# Design review: an antibody Fv against RuvA

The target was the Holliday junction branch migration complex subunit RuvA from Salinibacter ruber.

Target sequence: MIDYVSGTLVDKTTDSALVDVNGLGYRVHVPTSTYKRLPDTDEEVTLHTYHYLREDDESLYGFATKAERTVFETMTGVSRVGPKLALSALSAMTPTELRDHVMEGDKSRLTQISGVGTKTADRLIVELRDRLADLDVLEDTSPLSGGSDARAEARADALEALTELGLSKADAERSIRQVLRDNAGIQSADELVRRALKADQE

Starting Fv, numbered sequentially along each chain: VH: QVQLQESGPGLVRPSQTLSLTCTVSGYSISSGYYWSWVRQPPGRGLEWIGYIYYSGSTTYNPSLKSRVTMLRDTSKNQFSLRLSSVTAADTAVYYCARDSYSYGSGSYYNPFDYWGQGSLVTVSS VL: DIQMTQSPSSLSASVGDRVTITCRASQSISSYLNWYQQKPGKAPKLLIYAASSLQSGVPSRFSGSGSGTDFTFTISSLQPEDIATYYCQQSYDTPLTFGQGTKVEIK

Backbone model:
Amino acid sequence: MIDYVSGTLVDKTTDSALVDVNGLGYRVHVPTSTYKRLPDTDEEVTLHTYHYLREDDESLYGFATKAERTVFETMTGVSRVGPKLALSALSAMTPTELRDHVMEGDKSRLTQISGVGTKTADRLIVELRDRLADLDVLEDTSPLSGGSDARAEARADALEALTELGLSKADAERSIRQVLRDNAGIQSADELVRRALKADQE
Amino acid sequence: QVQLQESGPGLVRPSQTLSLTCTVSGYSISSGYYWSWVRQPPGRGLEWIGYIYYSGSTTYNPSLKSRVTMLRDTSKNQFSLRLSSVTAADTAVYYCARDSYSYGSGSYYNPFDYWGQGSLVTVSS
Amino acid sequence: DIQMTQSPSSLSASVGDRVTITCRASQSISSYLNWYQQKPGKAPKLLIYAASSLQSGVPSRFSGSGSGTDFTFTISSLQPEDIATYYCQQSYDTPLTFGQGTKVEIK
């Protein structure tokens, strides 16, 4: 129902944000990864939200990225997977990391999530494998308050350059992801483009 | 209503294999939950033996893993326990039980919500 | 393995007394702690799950609290039908483990 909230950050805790939207205060539960990206109070913020409603549980959850919200929504849509578990997962690892561990059946990595024991890890692997298989996202480090991450800017510039050079958006994203997997420290769009074009040549 | 019922021999000789079957009514064992065996020696506490997940995967107590096999027969809605090379120490009441899903505080929890009445198995020469 | 240590191992109390049993886990189990009542010759019966949630049909004199490693089970006013052995059990990680039990008797 509520897809996002955008307004003034009135208050924040390690697991929530209070956002004032023209006189309406929305308290939004957030994973630690989103909390760390929140601006100072009295600054503007936008969160992607999911309204979770059960007979005995009603809460608004918020995320820095659409990928995080998609993971949360996907996880809580699985029978016997609740919002507390989904938040713990997103607090412990990125959407891409979670997908990869589920796809590989890596129980030992999943049990490192707070509140996740062997039974819960088995349940995640069995129930989520097909639902997360198509989650194809670049890792998103964009700040929430209009600041910029040099690597995020370099990735955006490289993607634009590669598409202008004739690659499809999907091919460009795949090539950039492969380059960054092998060379995580690259912050130059020019270097990303050069290496991505070499990888695309096969 | 979900009901669990143990069946099998009440007397087993040392070194032989103990075999028990749990018959489940009111729920298909391939549709959900973990299905467990728990035992209790006379006058003693409870020991979890293992479970079989509704998908068919099994997990056993490491203390018994070398001697335990659990199987299911979905056509009869049954799951079974085999414990090999038994000794007098394996004399116990054997329970089958369901690991439920109970929601609370944003999470699902797995208590044992349904139990069979228990079957005493005596290991005696 | 997660060891569950119950205290006391037995107790004797009068009808109407408040009874308290403790359970300690060897590592954090969050709130994945259940309490069972077992009467002689019977299967265990679930009383409390998730440390503090009362199972349907269980009298309100039974309660539980705690999280992490330290848990408490309370009978607010002991009744004659509460004579039983009580077990805590963690469902956080395998092997699933029980406390050694607490036998409750009427004095």

All structures and binding outcomes here were predicted computationally; none was measured.

## Round 1

With tyrosine in place of heavy Asp99, in CDR-H3, predicted binding was as poor as for the starting design. Neither version could be placed reliably on RuvA, so there were no contacts to compare. The starting design remained the reference, the best design so far.

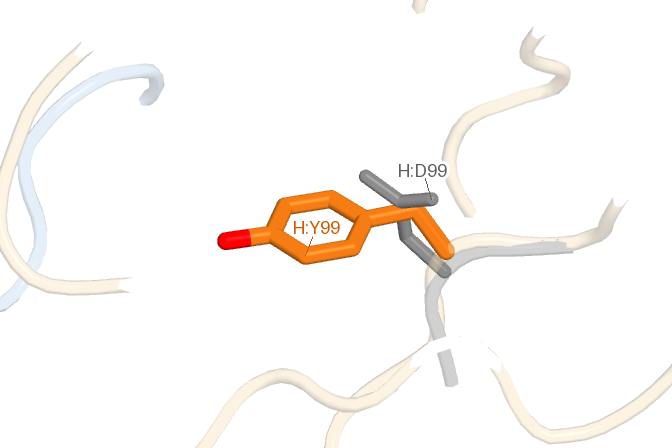
Tyrosine (new side chain, orange) in place of heavy Asp99 (old, gray), with the old binder overlaid on the new pose and no target residue (otherwise blue) near enough to draw. Here and below, any dashes link polar atoms that lie close in one sampled model; some don't hold up in repeat predictions, and the text doesn't count them.

## Round 2

Given aspartate in place of heavy Gly32 (CDR-H1) and tyrosine in place of light Thr94 (CDR-L3), the Fv was predicted to bind as poorly as before. It still lacked a dependable pose, and neither mutation was kept.

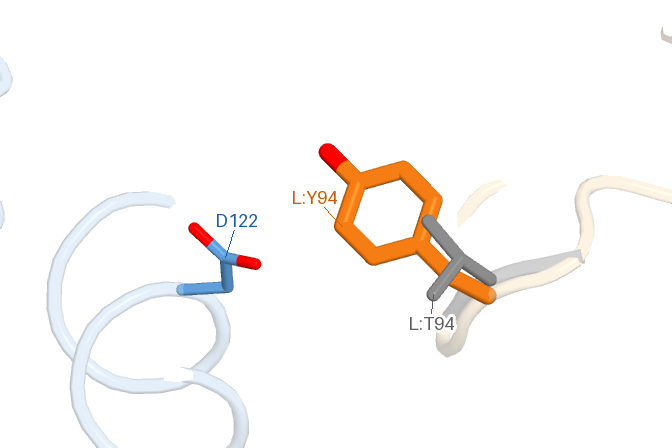
Tyrosine in place of light Thr94, with target Asp122 and the old binder overlaid on the new pose.

## Round 3

This round put aspartate in place of heavy Gly32 and, in CDR-H3, threonine in place of heavy Gly104, aspartate in place of heavy Ser107 and glutamate in place of heavy Asn110. Were these adopted, the prediction ran, RuvA would be held far more tightly.

A defined pose emerged. Heavy Asp32 formed a salt bridge with target Arg80, in a loop, while heavy Glu110 paired with the target's helical Lys119 and Arg123. Heavy Asp107 rested against target Lys84 and hydrogen-bonded to the backbone of target Leu85. Heavy Thr104 made no lasting contact. Acidic side chains probably complemented this basic surface, though no mutation could be credited alone. All four entered the new reference.

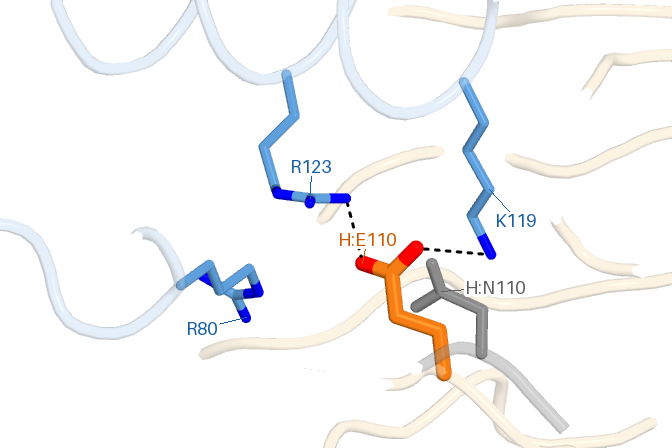
Glutamate in place of heavy Asn110, with target Arg80, Lys119 and Arg123.

## Round 4

If tested, aspartate in place of heavy Ser100 with tyrosine in place of heavy Ser102 was expected to come out about level with the reference. Neither CDR-H3 position engaged RuvA steadily, before or after. Target Arg80 gained salt bridges with heavy Asp99 and Glu110 but lost heavy Tyr53, and heavy Asp99 gave up its bridge to target Lys119. These exchanges may have cancelled out. The reference stood.

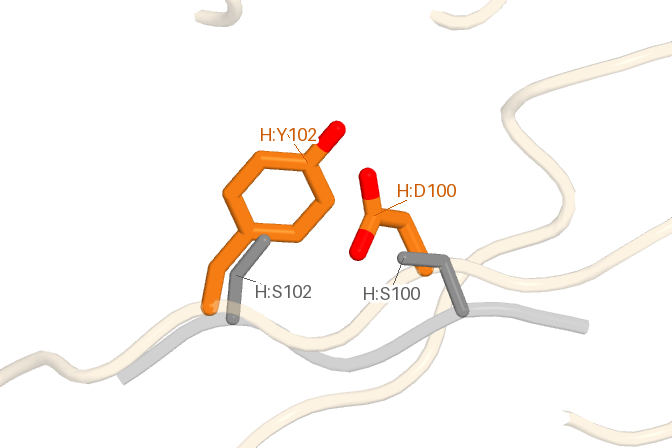
Aspartate in place of heavy Ser100 and tyrosine in place of heavy Ser102, with no target residue near enough to draw.

## Round 5

Against the reference, tyrosine in place of heavy Ser102 with aspartate in place of light Ser91 (CDR-L3) was predicted to leave the Fv a far poorer binder.

Light Ser91 had only grazed target Lys119, whereas aspartate formed a salt bridge with it; heavy Tyr102 brushed target Thr120. But the pose moved, and target Arg80 lost its contacts with heavy Asp32 and Tyr53. Since the tyrosine had been tolerated in round 4, the aspartate was the likelier cause, perhaps drawing the Fv into a less favorable position. Both were dropped.

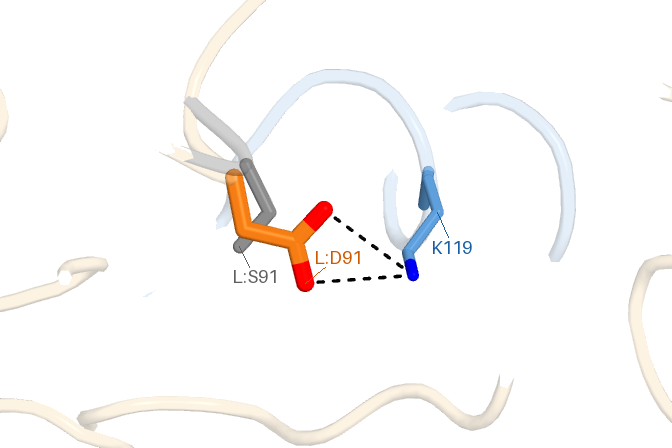
Aspartate in place of light Ser91, with target Lys119 and the old binder overlaid on the new pose.

## Round 6

Next came aspartate in place of heavy Ser100, tyrosine in place of heavy Ser102 and aspartate in place of light Ser91. Relative to the reference, predicted affinity was sharply lowered.

Heavy Asp100, unlike the serine, reached RuvA, forming a salt bridge with target Arg80, and light Asp91 again paired with target Lys119. The pose moved again, separating heavy Tyr53 from target Arg80 and breaking its hydrogen bond to target Glu127. Extra salt bridges apparently could not compensate, and the reference was retained.

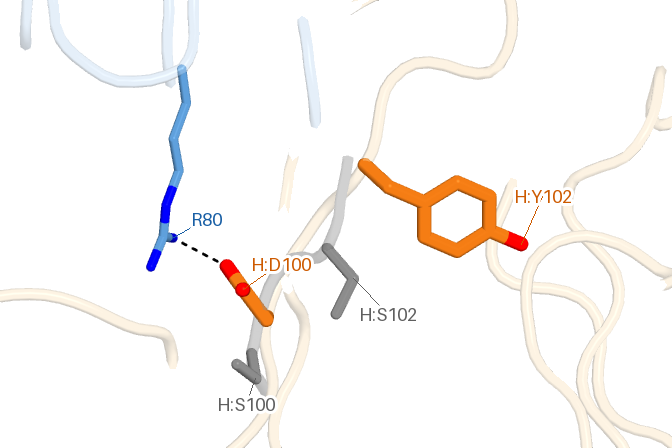
Tyrosine in place of heavy Ser102 and aspartate in place of heavy Ser100, with target Arg80 and the old binder overlaid on the new pose.

## Round 7

With glycine in place of heavy Asp32, arginine in place of heavy Ser57 (CDR-H2) and tyrosine in place of heavy Ser102, modelled binding was about the same as for the reference. Glycine surrendered the salt bridge to target Arg80. Heavy Arg57 formed one with target Asp122, where serine had been idle, but also sat near the like-charged target Lys107. Heavy Tyr102 had no steady partner. Gains and losses plausibly balanced, and nothing was carried forward.

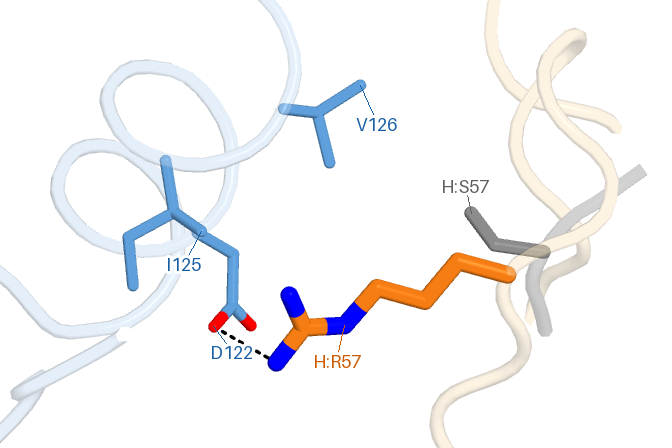
Arginine in place of heavy Ser57, with target Asp122, Ile125 and Val126.

## Round 8

Given only tyrosine in place of heavy Ser102, the Fv was predicted to bind RuvA more readily. Neither side chain touched the target consistently, so direct contacts did not explain the gain. Neighboring heavy Tyr101 now lay against target Arg123, suggesting an effect on loop shape. This design became the reference, and it implied that companion mutations had masked the tyrosine's benefit earlier.

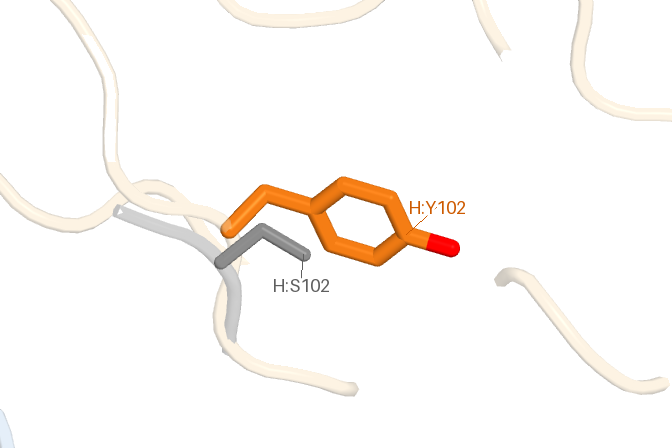
Tyrosine in place of heavy Ser102, with no target residue near enough to draw.

## Round 9

Were aspartate in place of heavy Ser100 and tryptophan in place of heavy Tyr108 adopted, RuvA was expected to be held far more weakly.

In CDR-H3, heavy Tyr108 had hydrogen-bonded to target Arg54 and lain along target Arg80, Val81 and Gly82. Tryptophan, bulkier and lacking the hydroxyl, lost the Arg54 and Gly82 contacts, and heavy Asp107 lost its bond to target Leu85. A poor ring fit was plausible, but heavy Asp100, though without steady contacts, may have contributed. Neither was kept.

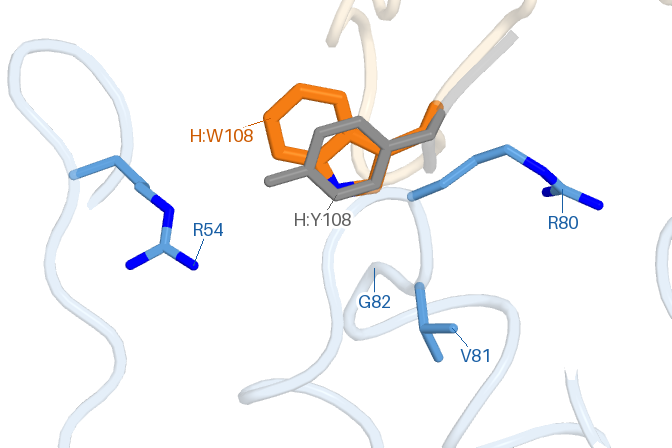
Tryptophan in place of heavy Tyr108, with target Arg54, Arg80, Val81 and Gly82.

## Round 10

If tested alone, glycine in place of heavy Asp32 was predicted to finish roughly level with the reference. The aspartate's salt bridge disappeared, but target Arg80 picked up heavy Tyr34, Tyr101 and Glu110 instead. These alternative partners probably made that bridge dispensable. The reference kept heavy Asp32.

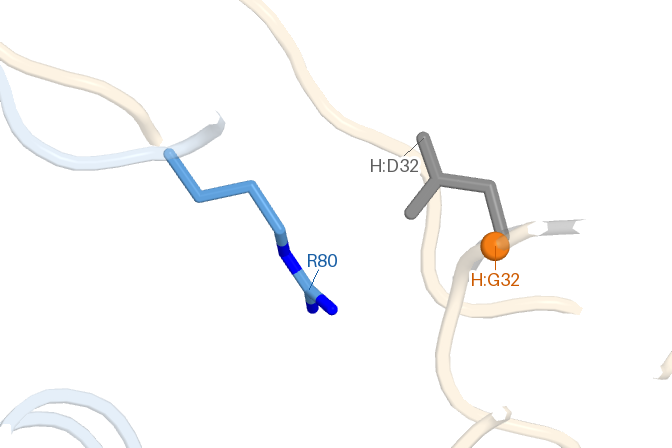
Glycine in place of heavy Asp32, with target Arg80.

## Round 11

This round combined aspartate in place of heavy Glu110, isoleucine in place of heavy Tyr114 (CDR-H3), tryptophan in place of light Tyr32 (CDR-L1) and histidine in place of light Ser91. Against the reference, they were predicted to leave binding essentially unchanged.

In the current reference, heavy Glu110 formed a salt bridge only with target Arg123; aspartate added one with target Lys119. Light Trp32 hydrogen-bonded to the backbone of target Gly115, which tyrosine had merely skimmed. Light position 91 still grazed target Lys119, and heavy position 114 remained uninvolved. Lost packing of heavy Tyr101 against target Arg123 and heavy Tyr103 against target Asp57 may have offset the gains. The reference stood.

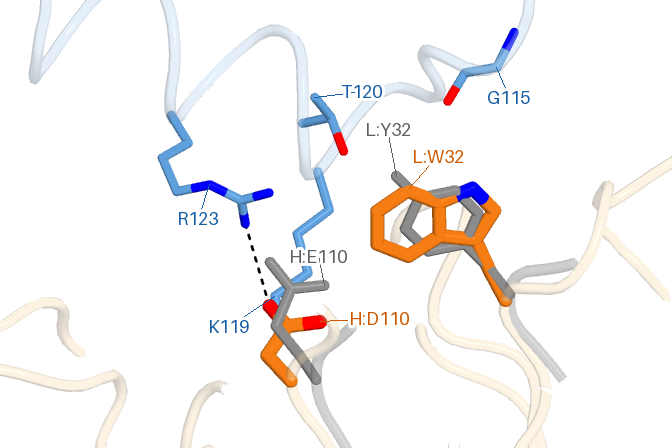
Aspartate in place of heavy Glu110 and tryptophan in place of light Tyr32, with target Gly115, Lys119, Thr120 and Arg123.

## Round 12

Next came glycine in place of heavy Ser105 (CDR-H3), aspartate in place of heavy Glu110 and tryptophan in place of light Tyr32. Relative to the reference, computed affinity was slightly raised.

The shorter acid at heavy position 110 moved its salt bridge from target Arg123 to Lys119. Heavy Gly105 and light Trp32 made only glancing contacts, like their predecessors, while heavy Tyr108 gained packing and a hydrogen bond at target Ser79. Glycine's flexibility may have helped the loop settle, but no variant isolated it. All three joined the reference.

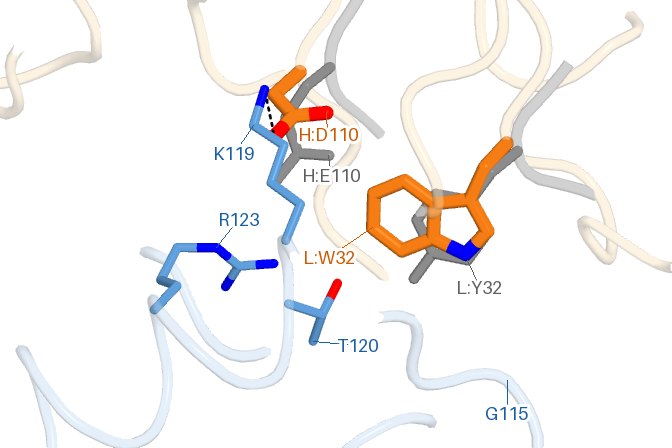
Aspartate in place of heavy Glu110 and tryptophan in place of light Tyr32, beside target Gly115, Lys119, Thr120 and Arg123.

## Round 13

With tryptophan in place of heavy Tyr109 (CDR-H3) and tyrosine in place of light Thr94, predicted binding was far weaker than for the reference. No reliable pose remained. Light Thr94 had hydrogen-bonded to target Thr118 through both backbone and side chain; heavy Tyr109 had no steady target contact but may have supported its loop. Either mutation could have been responsible, and both were discarded.

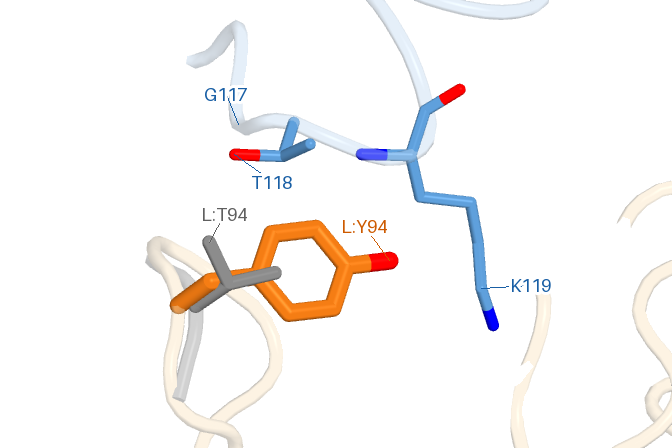
Tyrosine in place of light Thr94, with target Gly117, Thr118 and Lys119 and the old binder overlaid on the new pose.

## Round 14

Given asparagine in place of heavy Asp107 and tyrosine in place of light Thr94, the Fv was predicted to bind far less readily.

Asparagine preserved the contacts with target Lys84 and Leu85, though without the charge. Light Tyr94 pressed against target Thr118 and Lys119 but lost threonine's hydrogen bonds, and heavy Tyr51 and Asp99 lost contacts with target Lys119. Shared with round 13, the bulky tyrosine was the stronger suspect, although it was never tried alone. The reference was unchanged.

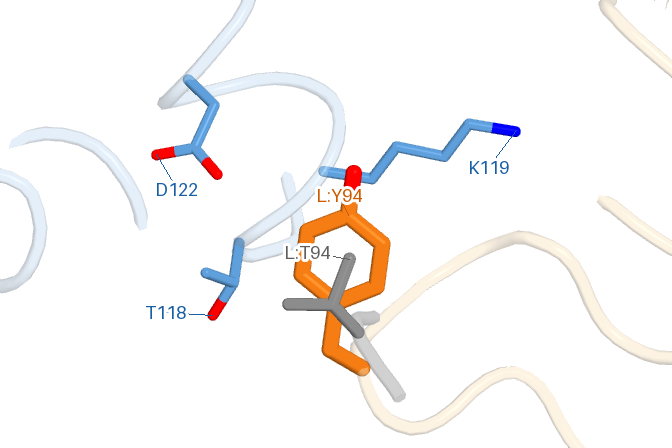
Tyrosine in place of light Thr94, with target Thr118, Lys119 and Asp122.

## The resulting design

The round 12 design was the best overall, with a confidently modelled interface and far better predicted binding than the start. It carried heavy Asp32, Tyr102, Thr104, Gly105, Asp107 and Asp110, plus light Trp32.

Final sequences: VH: QVQLQESGPGLVRPSQTLSLTCTVSGYSISSDYYWSWVRQPPGRGLEWIGYIYYSGSTTYNPSLKSRVTMLRDTSKNQFSLRLSSVTAADTAVYYCARDSYYYTGGDYYDPFDYWGQGSLVTVSS VL: DIQMTQSPSSLSASVGDRVTITCRASQSISSWLNWYQQKPGKAPKLLIYAASSLQSGVPSRFSGSGSGTDFTFTISSLQPEDIATYYCQQSYDTPLTFGQGTKVEIK

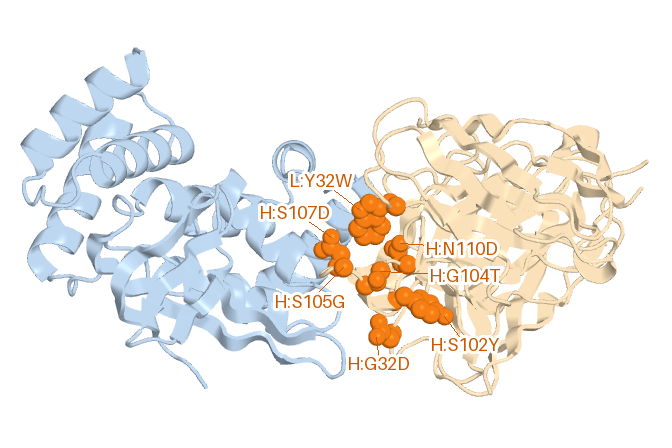
The final complex, with RuvA pale blue, the Fv pale orange and side chains that differ from the start as orange spheres.

## What the predictions favored

The predictions favored acids and tyrosines facing RuvA's basic surface. Target Lys119 was held by heavy Asp99 and Asp110 and flanked by heavy Tyr34 and Tyr51; glutamate also served at heavy position 110. Heavy Asp107 met target Lys84 and Leu85, whereas the acid at heavy position 32 appeared optional.

Heavy Tyr53 and Tyr54 hydrogen-bonded to target Arg80 and Glu127, and heavy Tyr101 lay against target Arg80 and Arg123. Heavy Tyr103 and Tyr108 covered target Arg54, Asp57 and Ser79 through Pro83. Tyrosine at heavy position 102 helped, apparently indirectly. Light Tyr92, Asp93 and Thr94 gripped target Gly115 through Lys119, with backbone hydrogen bonds that seemed best served by keeping the small, polar threonine.

The predictions disfavored aspartate at light position 91 or heavy position 100, tyrosine at light position 94, and tryptophan at heavy position 108 or 109, although each was tried only in combination. They favored preserving the pose over adding salt bridges or larger rings.